# Which side chains suit the helical face of BamD?

What would you set against an exposed phenylalanine on a helix, with a glutamate and a lysine close by in the sequence? That phenylalanine is the residue this binder leans on most. The target is BamD from Cytophagales, part of the machinery that assembles outer membrane proteins, and the binder is a nanobody.

Target sequence: MMALFISSCSNFKKIEKNEDWRVKYEAALNYYNKKDYYRAAILFEQIRPIVRGLPEGEKVEFYLAYCQYNERTYLLASNQFRVL

Starting nanobody: DVQLQESGGGSVQAGGSLTLSCTASGLVSSIEFMGWYRQAPGKERELIATISDGGVPTYKDSVQGRFIITRDNTGDNTKSTVTLQMNRLKPEDTAVYYCNTLRRVTQDLTWGQGTRVTVSS

This is the structural model for those sequences.
Amino acid sequence: MMALFISSCSNFKKIEKNEDWRVKYEAALNYYNKKDYYRAAILFEQIRPIVRGLPEGEKVEFYLAYCQYNERTYLLASNQFRVL
Amino acid sequence: DVQLQESGGGSVQAGGSLTLSCTASGLVSSIEFMGWYRQAPGKERELIATISDGGVPTYKDSVQGRFIITRDNTGDNTKSTVTLQMNRLKPEDTAVYYCNTLRRVTQDLTWGQGTRVTVSS
């Protein structure tokens, strides 16, 4: 199962390993704007403790809350079909 | 730019209710989110409730089920008002509550002046 996602996830994996929170923040916004709330949330969670106290930290809280809402709603809908 | 006007707040006994209001004016069509942070004495600010331009509310667990954020559809297109109904208030809800907005594209945050809420036992 994990092997099937390697090519689509390789750029995301590089971003996750990057130590510069600014790179992660910009990537998270790009994923957010594409409605990839899953990847956006992962990156926002990673930088959250680093940007605490910065203006970006306050913005991350808004984006992350919305990402988490959308992820919860998506999981409920797909779970309905998966049970069959 | 966006300007914010806050109202509501005050003192109440535990178990009581209060309503906060925040009206944004100016470039309100650019607002992606409105919401409230609060800061209790000696604590960090925390975002407790948000509402998107599509009307999607989110809540921090500590206020889920007790606080309700809604948009007021009265008024013209130059203003956007949100309301935070705070029910079953507890002493730990004592804080300064700040309305804020996040604009899309520019990502500017705009902060209100803050509204003190005091909940006594």

Numbering simply counts along each chain, not by an antibody scheme. Structures and outcomes alike are computed, not measured: each effect comes from comparing the interface scores a structure prediction model gives before and after the edit.

The phenylalanine is the target's F62. In the starting model, the binder's F33, L47, T50, N100, L102 and L109 all pack against it. Nearby, the binder's R45 forms a salt bridge with the target's E58, E32 hydrogen-bonds to Y32, and V56 rests on Y66 and Y69. Which of these can change?

## R103E

Begin in CDR3 with R103, which has no steady contact with the target. What happens if its positive charge becomes negative?

Very little: the candidate comes out level in the prediction, and the starting design stays the best design so far. E103 has no steady contact either, though the backbone of Q107 gains a hydrogen bond to the target's K59. A side chain that meets nothing probably has little to say, whatever its charge.

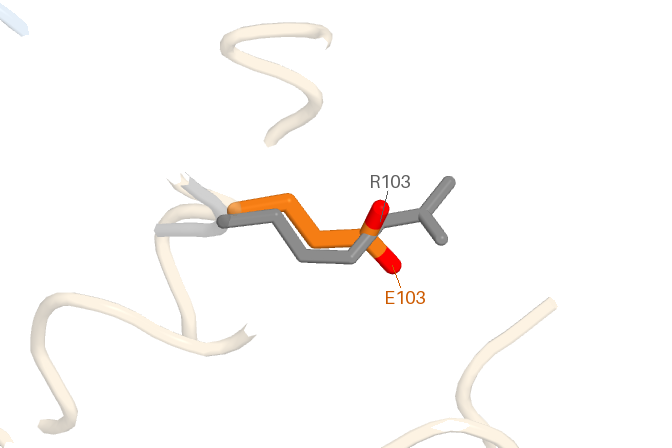
R103E, with the old side chain in gray and the new one in orange; no target residue, which would be blue, is close enough to be drawn. These views use one predicted model apiece and draw its polar contacts as dashes; the discussion ignores those that don't recur across predictions.

## V105G

V105, also in CDR3, has no steady target contact. Does it matter if the side chain is removed altogether?

It does, since this candidate comes out ahead in the prediction and G105 is carried forward. Yet glycine touches nothing steadily either, so the contacts don't explain the gain. Perhaps the loop profits from glycine's flexibility.

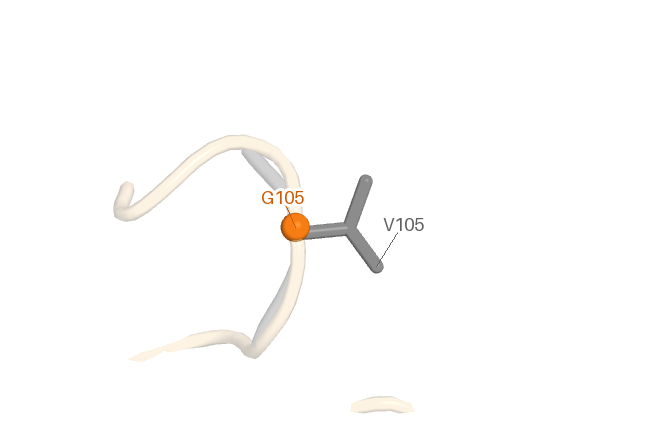
V105G in CDR3, with no target residue close enough to be drawn.

## G35L

G35 in CDR1 only grazes the target's F62. Leucine is greasy, and so is F62. Should the two get along?

Not here: the candidate falls far behind in the prediction, and G35 stays. The model no longer places the binder dependably, so there are no new contacts to read. A likely reason is size, with too little room for a side chain where glycine had none.

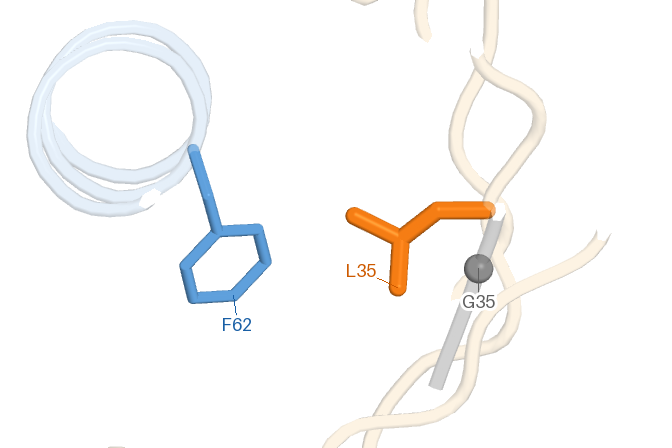
G35L beside the target's F62.

## G35S, V56T and L102Y

Would a smaller side chain do at position 35? This candidate tries serine there, along with V56T in CDR2 and L102Y in CDR3. V56 packs on the target's Y66 and Y69, and L102 on K59, F62 and Y63.

The trio comes out far behind in the prediction, so none of it is kept. The modelled placement is again unreliable. Serine at 35 may be too large as well, but with three edits made together the blame can't be assigned.

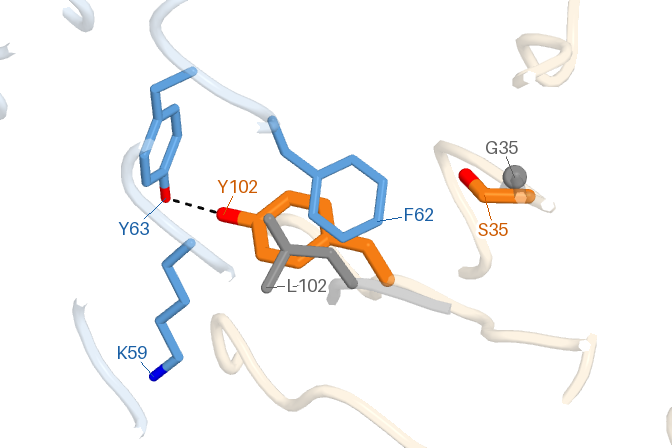
G35S and L102Y, near the target's K59, F62 and Y63.

## F33W, L102Y and Q107N

Can a wider aromatic ring cover more of the patch? F33 in CDR1 packs on the target's Y32, F62, Y63 and Y66, and here it becomes tryptophan. L102Y returns, and Q107N shortens a CDR3 side chain that hydrogen-bonds to Y25.

In the prediction this candidate comes out far behind, and the best design so far is unchanged. No trustworthy new contacts emerge. Extra bulk at 33 and 102 may be hard to fit, though the edits aren't separated.

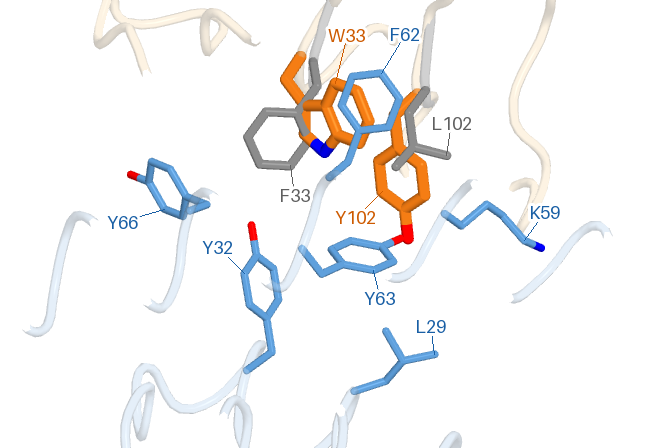
F33W and L102Y laid onto the earlier design's pose, with the target's Y32, F62, Y63 and Y66 among the residues drawn.

## V56G

How much does V56 contribute by itself? Cut it back to glycine, and the packing on the target's Y66 and Y69 is put to the test.

The candidate comes out behind in the prediction, plainly but not drastically, and V56 remains. G56 keeps only a faint touch on Y69. Q107 now packs on K59, but R45 loses its salt bridge with E58. Glycine probably offers too little surface to the two tyrosines.

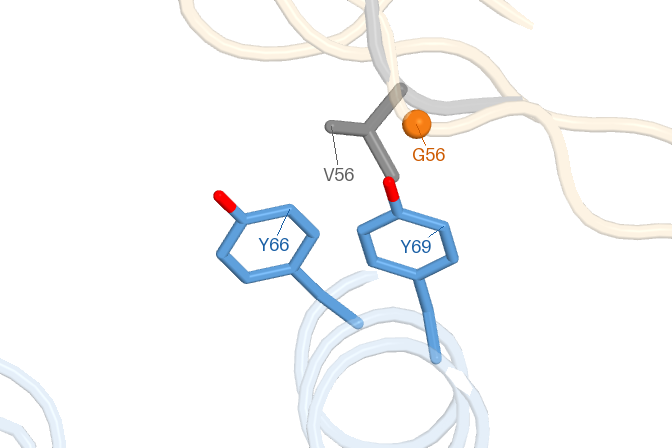
V56G beside the target's Y66 and Y69.

## E32L, R103N and L109M

What if the charge at 32 is swapped for grease? E32 in CDR1 hydrogen-bonds to the target's Y32 and packs on it. Alongside E32L come R103N, at a position without steady contact, and L109M, replacing a CDR3 leucine that packs on E58, K59 and F62.

Far behind is where this candidate comes out in the prediction, and all three edits are dropped. The binder has no dependable placement. Leucine can't make the side-chain hydrogen bond that E32 made, which may be part of the cost, but the edits came together.

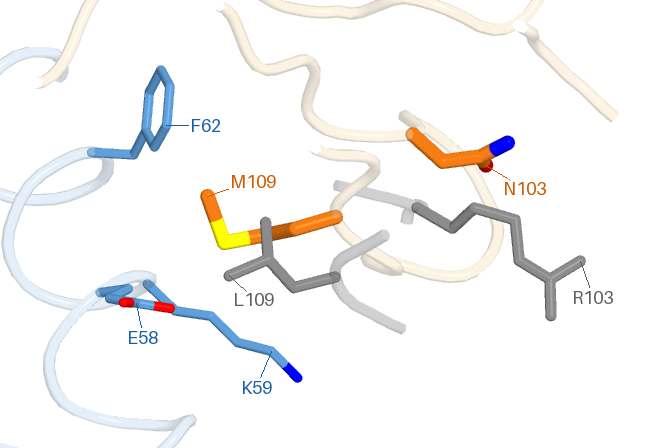
R103N and L109M, near the target's E58, K59 and F62.

## T50V

T50 in CDR2 packs on the target's F62. Valine has nearly the same size and is less polar. Isn't that a safe exchange?

Surprisingly, the candidate comes out far behind in the prediction, and T50 stays. The pose becomes uncertain. Since size hardly changes, the lost hydroxyl is the natural suspect, but the listed contacts show no role for it.

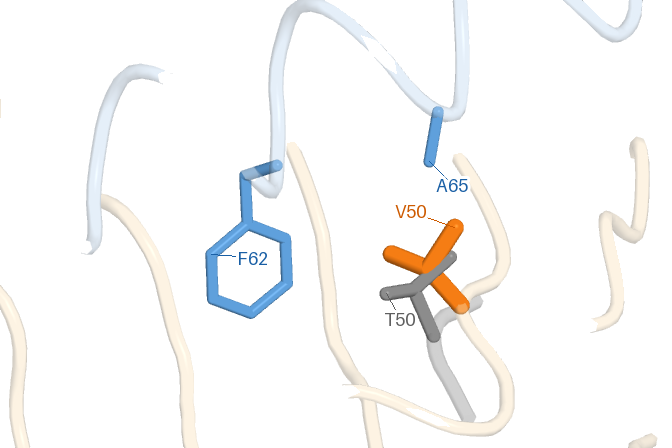
T50V beside the target's F62 and A65.

## V56M

Glycine was too little at position 56. Would a longer greasy side chain hold the target's Y66 and Y69 better than V56 does?

No, it comes out far behind in the prediction, and valine is retained. The puzzle is that M56 still packs on both tyrosines. The contacts alone don't explain the drop; methionine's greater length may cost something they don't show.

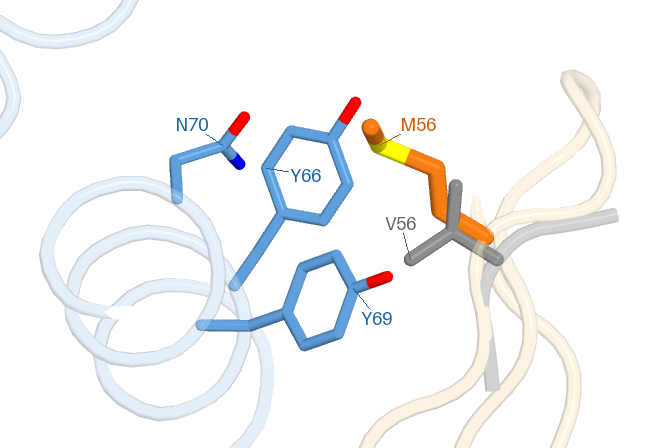
V56M beside the target's Y66, Y69 and N70.

## V56W

Then what about an aromatic ring to meet those same tyrosines, Y66 and Y69, in place of V56?

This candidate too comes out far behind in the prediction, so valine keeps its place. W56 packs on Y69 but no longer on Y66. Tryptophan is probably too bulky to settle where valine touches both.

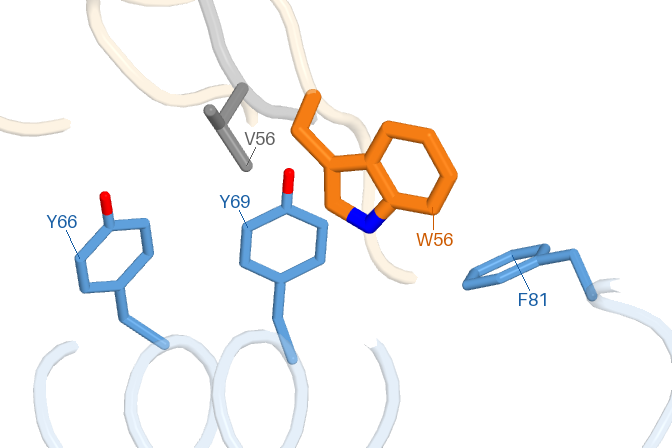
V56W beside the target's Y66, Y69 and F81.

## E32Y, S52L and N100Y

Could tyrosine replace E32 and still engage the target's Y32? This candidate tries it, with S52L in CDR2, where serine packs on Y66, and N100Y in CDR3, where asparagine packs on F62.

The answer comes out far behind in the prediction, and the best design so far stands. No new contact can be read with confidence. All three new side chains are larger than the old, so crowding is plausible, but no single edit can be held responsible.

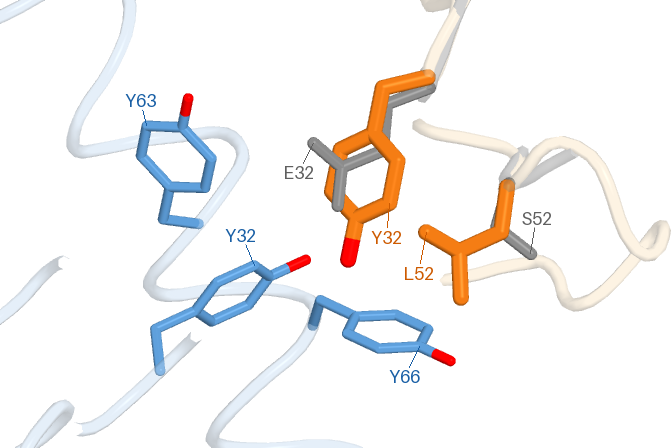
E32Y and S52L laid onto the earlier design's pose, near the target's Y32, Y63 and Y66.

## E32N, L102F and L109F

Would phenylalanines stack well on the target's F62? L102 packs on K59, F62 and Y63, and L109 on E58, K59 and F62; both become phenylalanine. E32N joins them, keeping a polar group near Y32 but removing the charge.

Again the candidate comes out far behind in the prediction, and nothing is carried forward. The modelled pose is lost. Two rings where two leucines sat may be too much bulk, though the loss of E32's charge can't be ruled out.

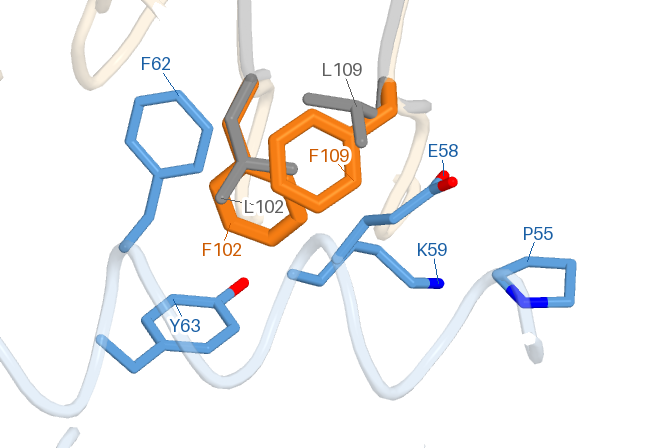
L102F and L109F laid onto the earlier design's pose, with the target's E58, K59, F62 and Y63 among the residues drawn.

## N100P

N100 packs on the target's F62. What does a proline do there, on its own?

It sends the candidate far behind in the prediction, so N100 stays. No reliable contacts replace the old one. Proline's ring restricts the backbone, and this loop may be unable to take its shape with one at that point.

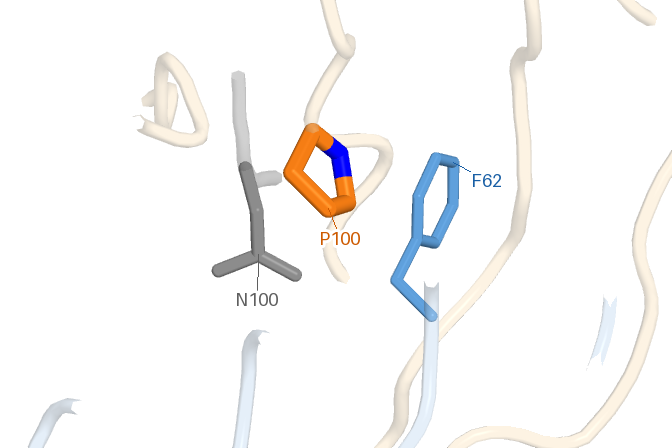
N100P beside the target's F62.

## P57L

Now turn the question around. P57 in CDR2 is a proline that only brushes the target's Y69. What if it becomes leucine?

The candidate comes out ahead in the prediction, and L57 joins G105 in the best design so far. L57 still only brushes Y69. Meanwhile T58 stops packing on Y69, and Q107 loses its hydrogen bond to Y25. The contacts don't explain the gain; relief from proline's rigidity is one possibility.

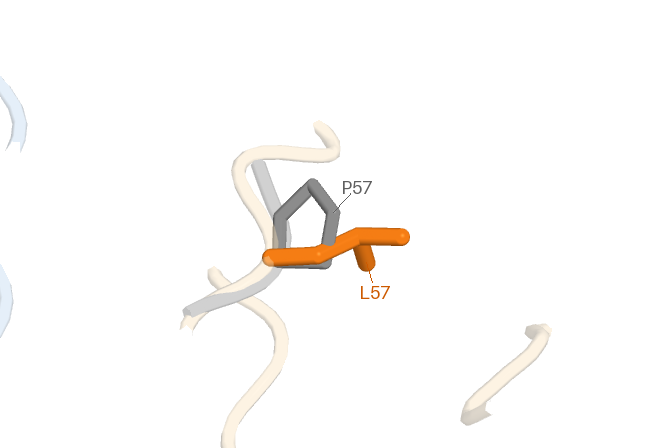
P57L in CDR2, with no target residue close enough to be drawn.

## R103E, T106D and Q107K

The target's K59 carries a positive charge. Can CDR3 answer it? R103E returns, and T106D adds a second acid; neither old residue has a steady contact. Q107K replaces a glutamine that lightly touches Y25, L29, K59 and Y63.

Together they come out ahead in the prediction, and all three are carried forward. D106 forms a salt bridge with K59, hydrogen-bonds to Y25 and Y63, and packs on L29, although it sits near the like charge of E26. D108, already present, also gains a salt bridge with K59, while K107 barely touches that lysine. Opposite charges probably help, but the edits aren't separated.

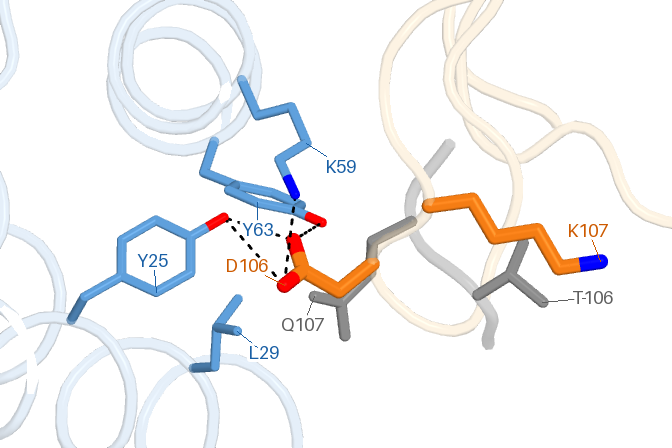
T106D and Q107K, with the old binder laid onto the new pose, near the target's Y25, L29, K59 and Y63.

## L109N

Does L109 need to be greasy? Asparagine is of similar size but polar, and the leucine packs on the target's E58, K59 and F62.

The candidate comes out behind in the prediction, by a plain margin, and L109 stays. N109 packs only on E58. Y37 also loses its packing on F62, and D106 its hydrogen bond to Y63. A polar side chain is likely a poor partner for F62.

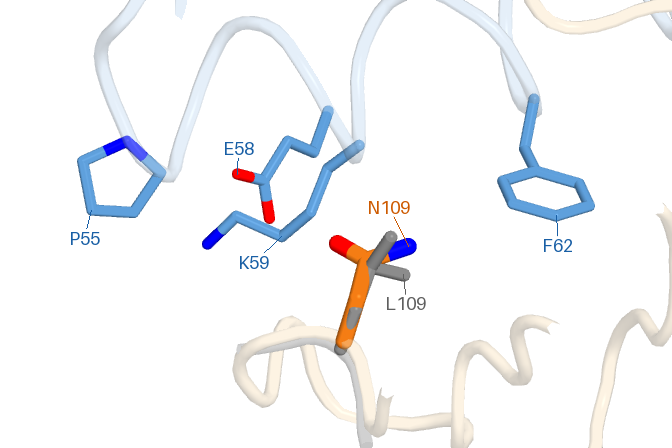
L109N, near the target's P55, E58, K59 and F62.

## The best design overall

The best design is the one carrying P57L, R103E, V105G, T106D and Q107K. It comes out far ahead of the starting design in the prediction, with a confidently modelled interface. Whether it binds in reality is unknown.

Final nanobody: DVQLQESGGGSVQAGGSLTLSCTASGLVSSIEFMGWYRQAPGKERELIATISDGGVLTYKDSVQGRFIITRDNTGDNTKSTVTLQMNRLKPEDTAVYYCNTLERGDKDLTWGQGTRVTVSS

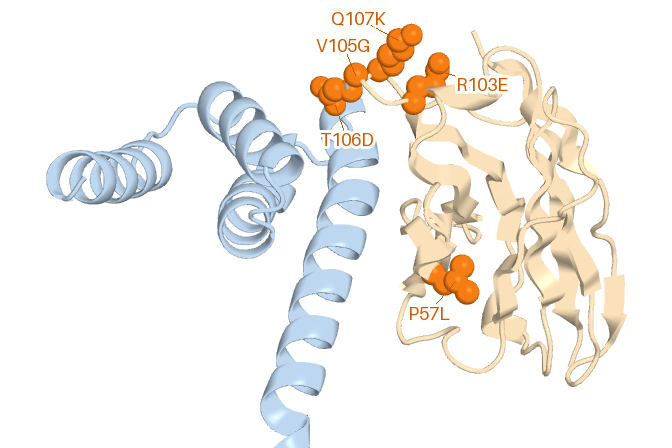
The whole final complex, with the target in pale blue, the binder in pale orange, and the side chains that differ from the start as orange spheres.

## What this target wants from a binder

What do the predictions favor? Around the target's F62, they favor greasy side chains of moderate size: F33, L47, L102 and L109. Asparagine at 109 falls behind on its own. The larger rings tried at 33, 102 and 109 fail only in company, so the case against them is weaker. T50 and N100 also pack on F62, and T50V and N100P each do badly alone.

Against Y66 and Y69, valine at 56 is favored over glycine, methionine and tryptophan, each tested singly. At 35, glycine is favored: leucine fails alone, serine only among other edits.

Charge matters at the edges. The final model pairs R45 with E58, E44 with R52, and D106 and D108 with K59. An acid facing K59 looks promising, though T106D was never tested alone. E32 is best kept for its hydrogen bond to Y32, with the caution that its replacements were always tried alongside other edits.

Finally, don't dismiss residues that hardly touch the target. V105G and P57L each come out ahead without a new contact to show for it, while R103E alone changes almost nothing. What to avoid, then, is added bulk at 35 or 56, a polar side chain at 109, and proline at 100.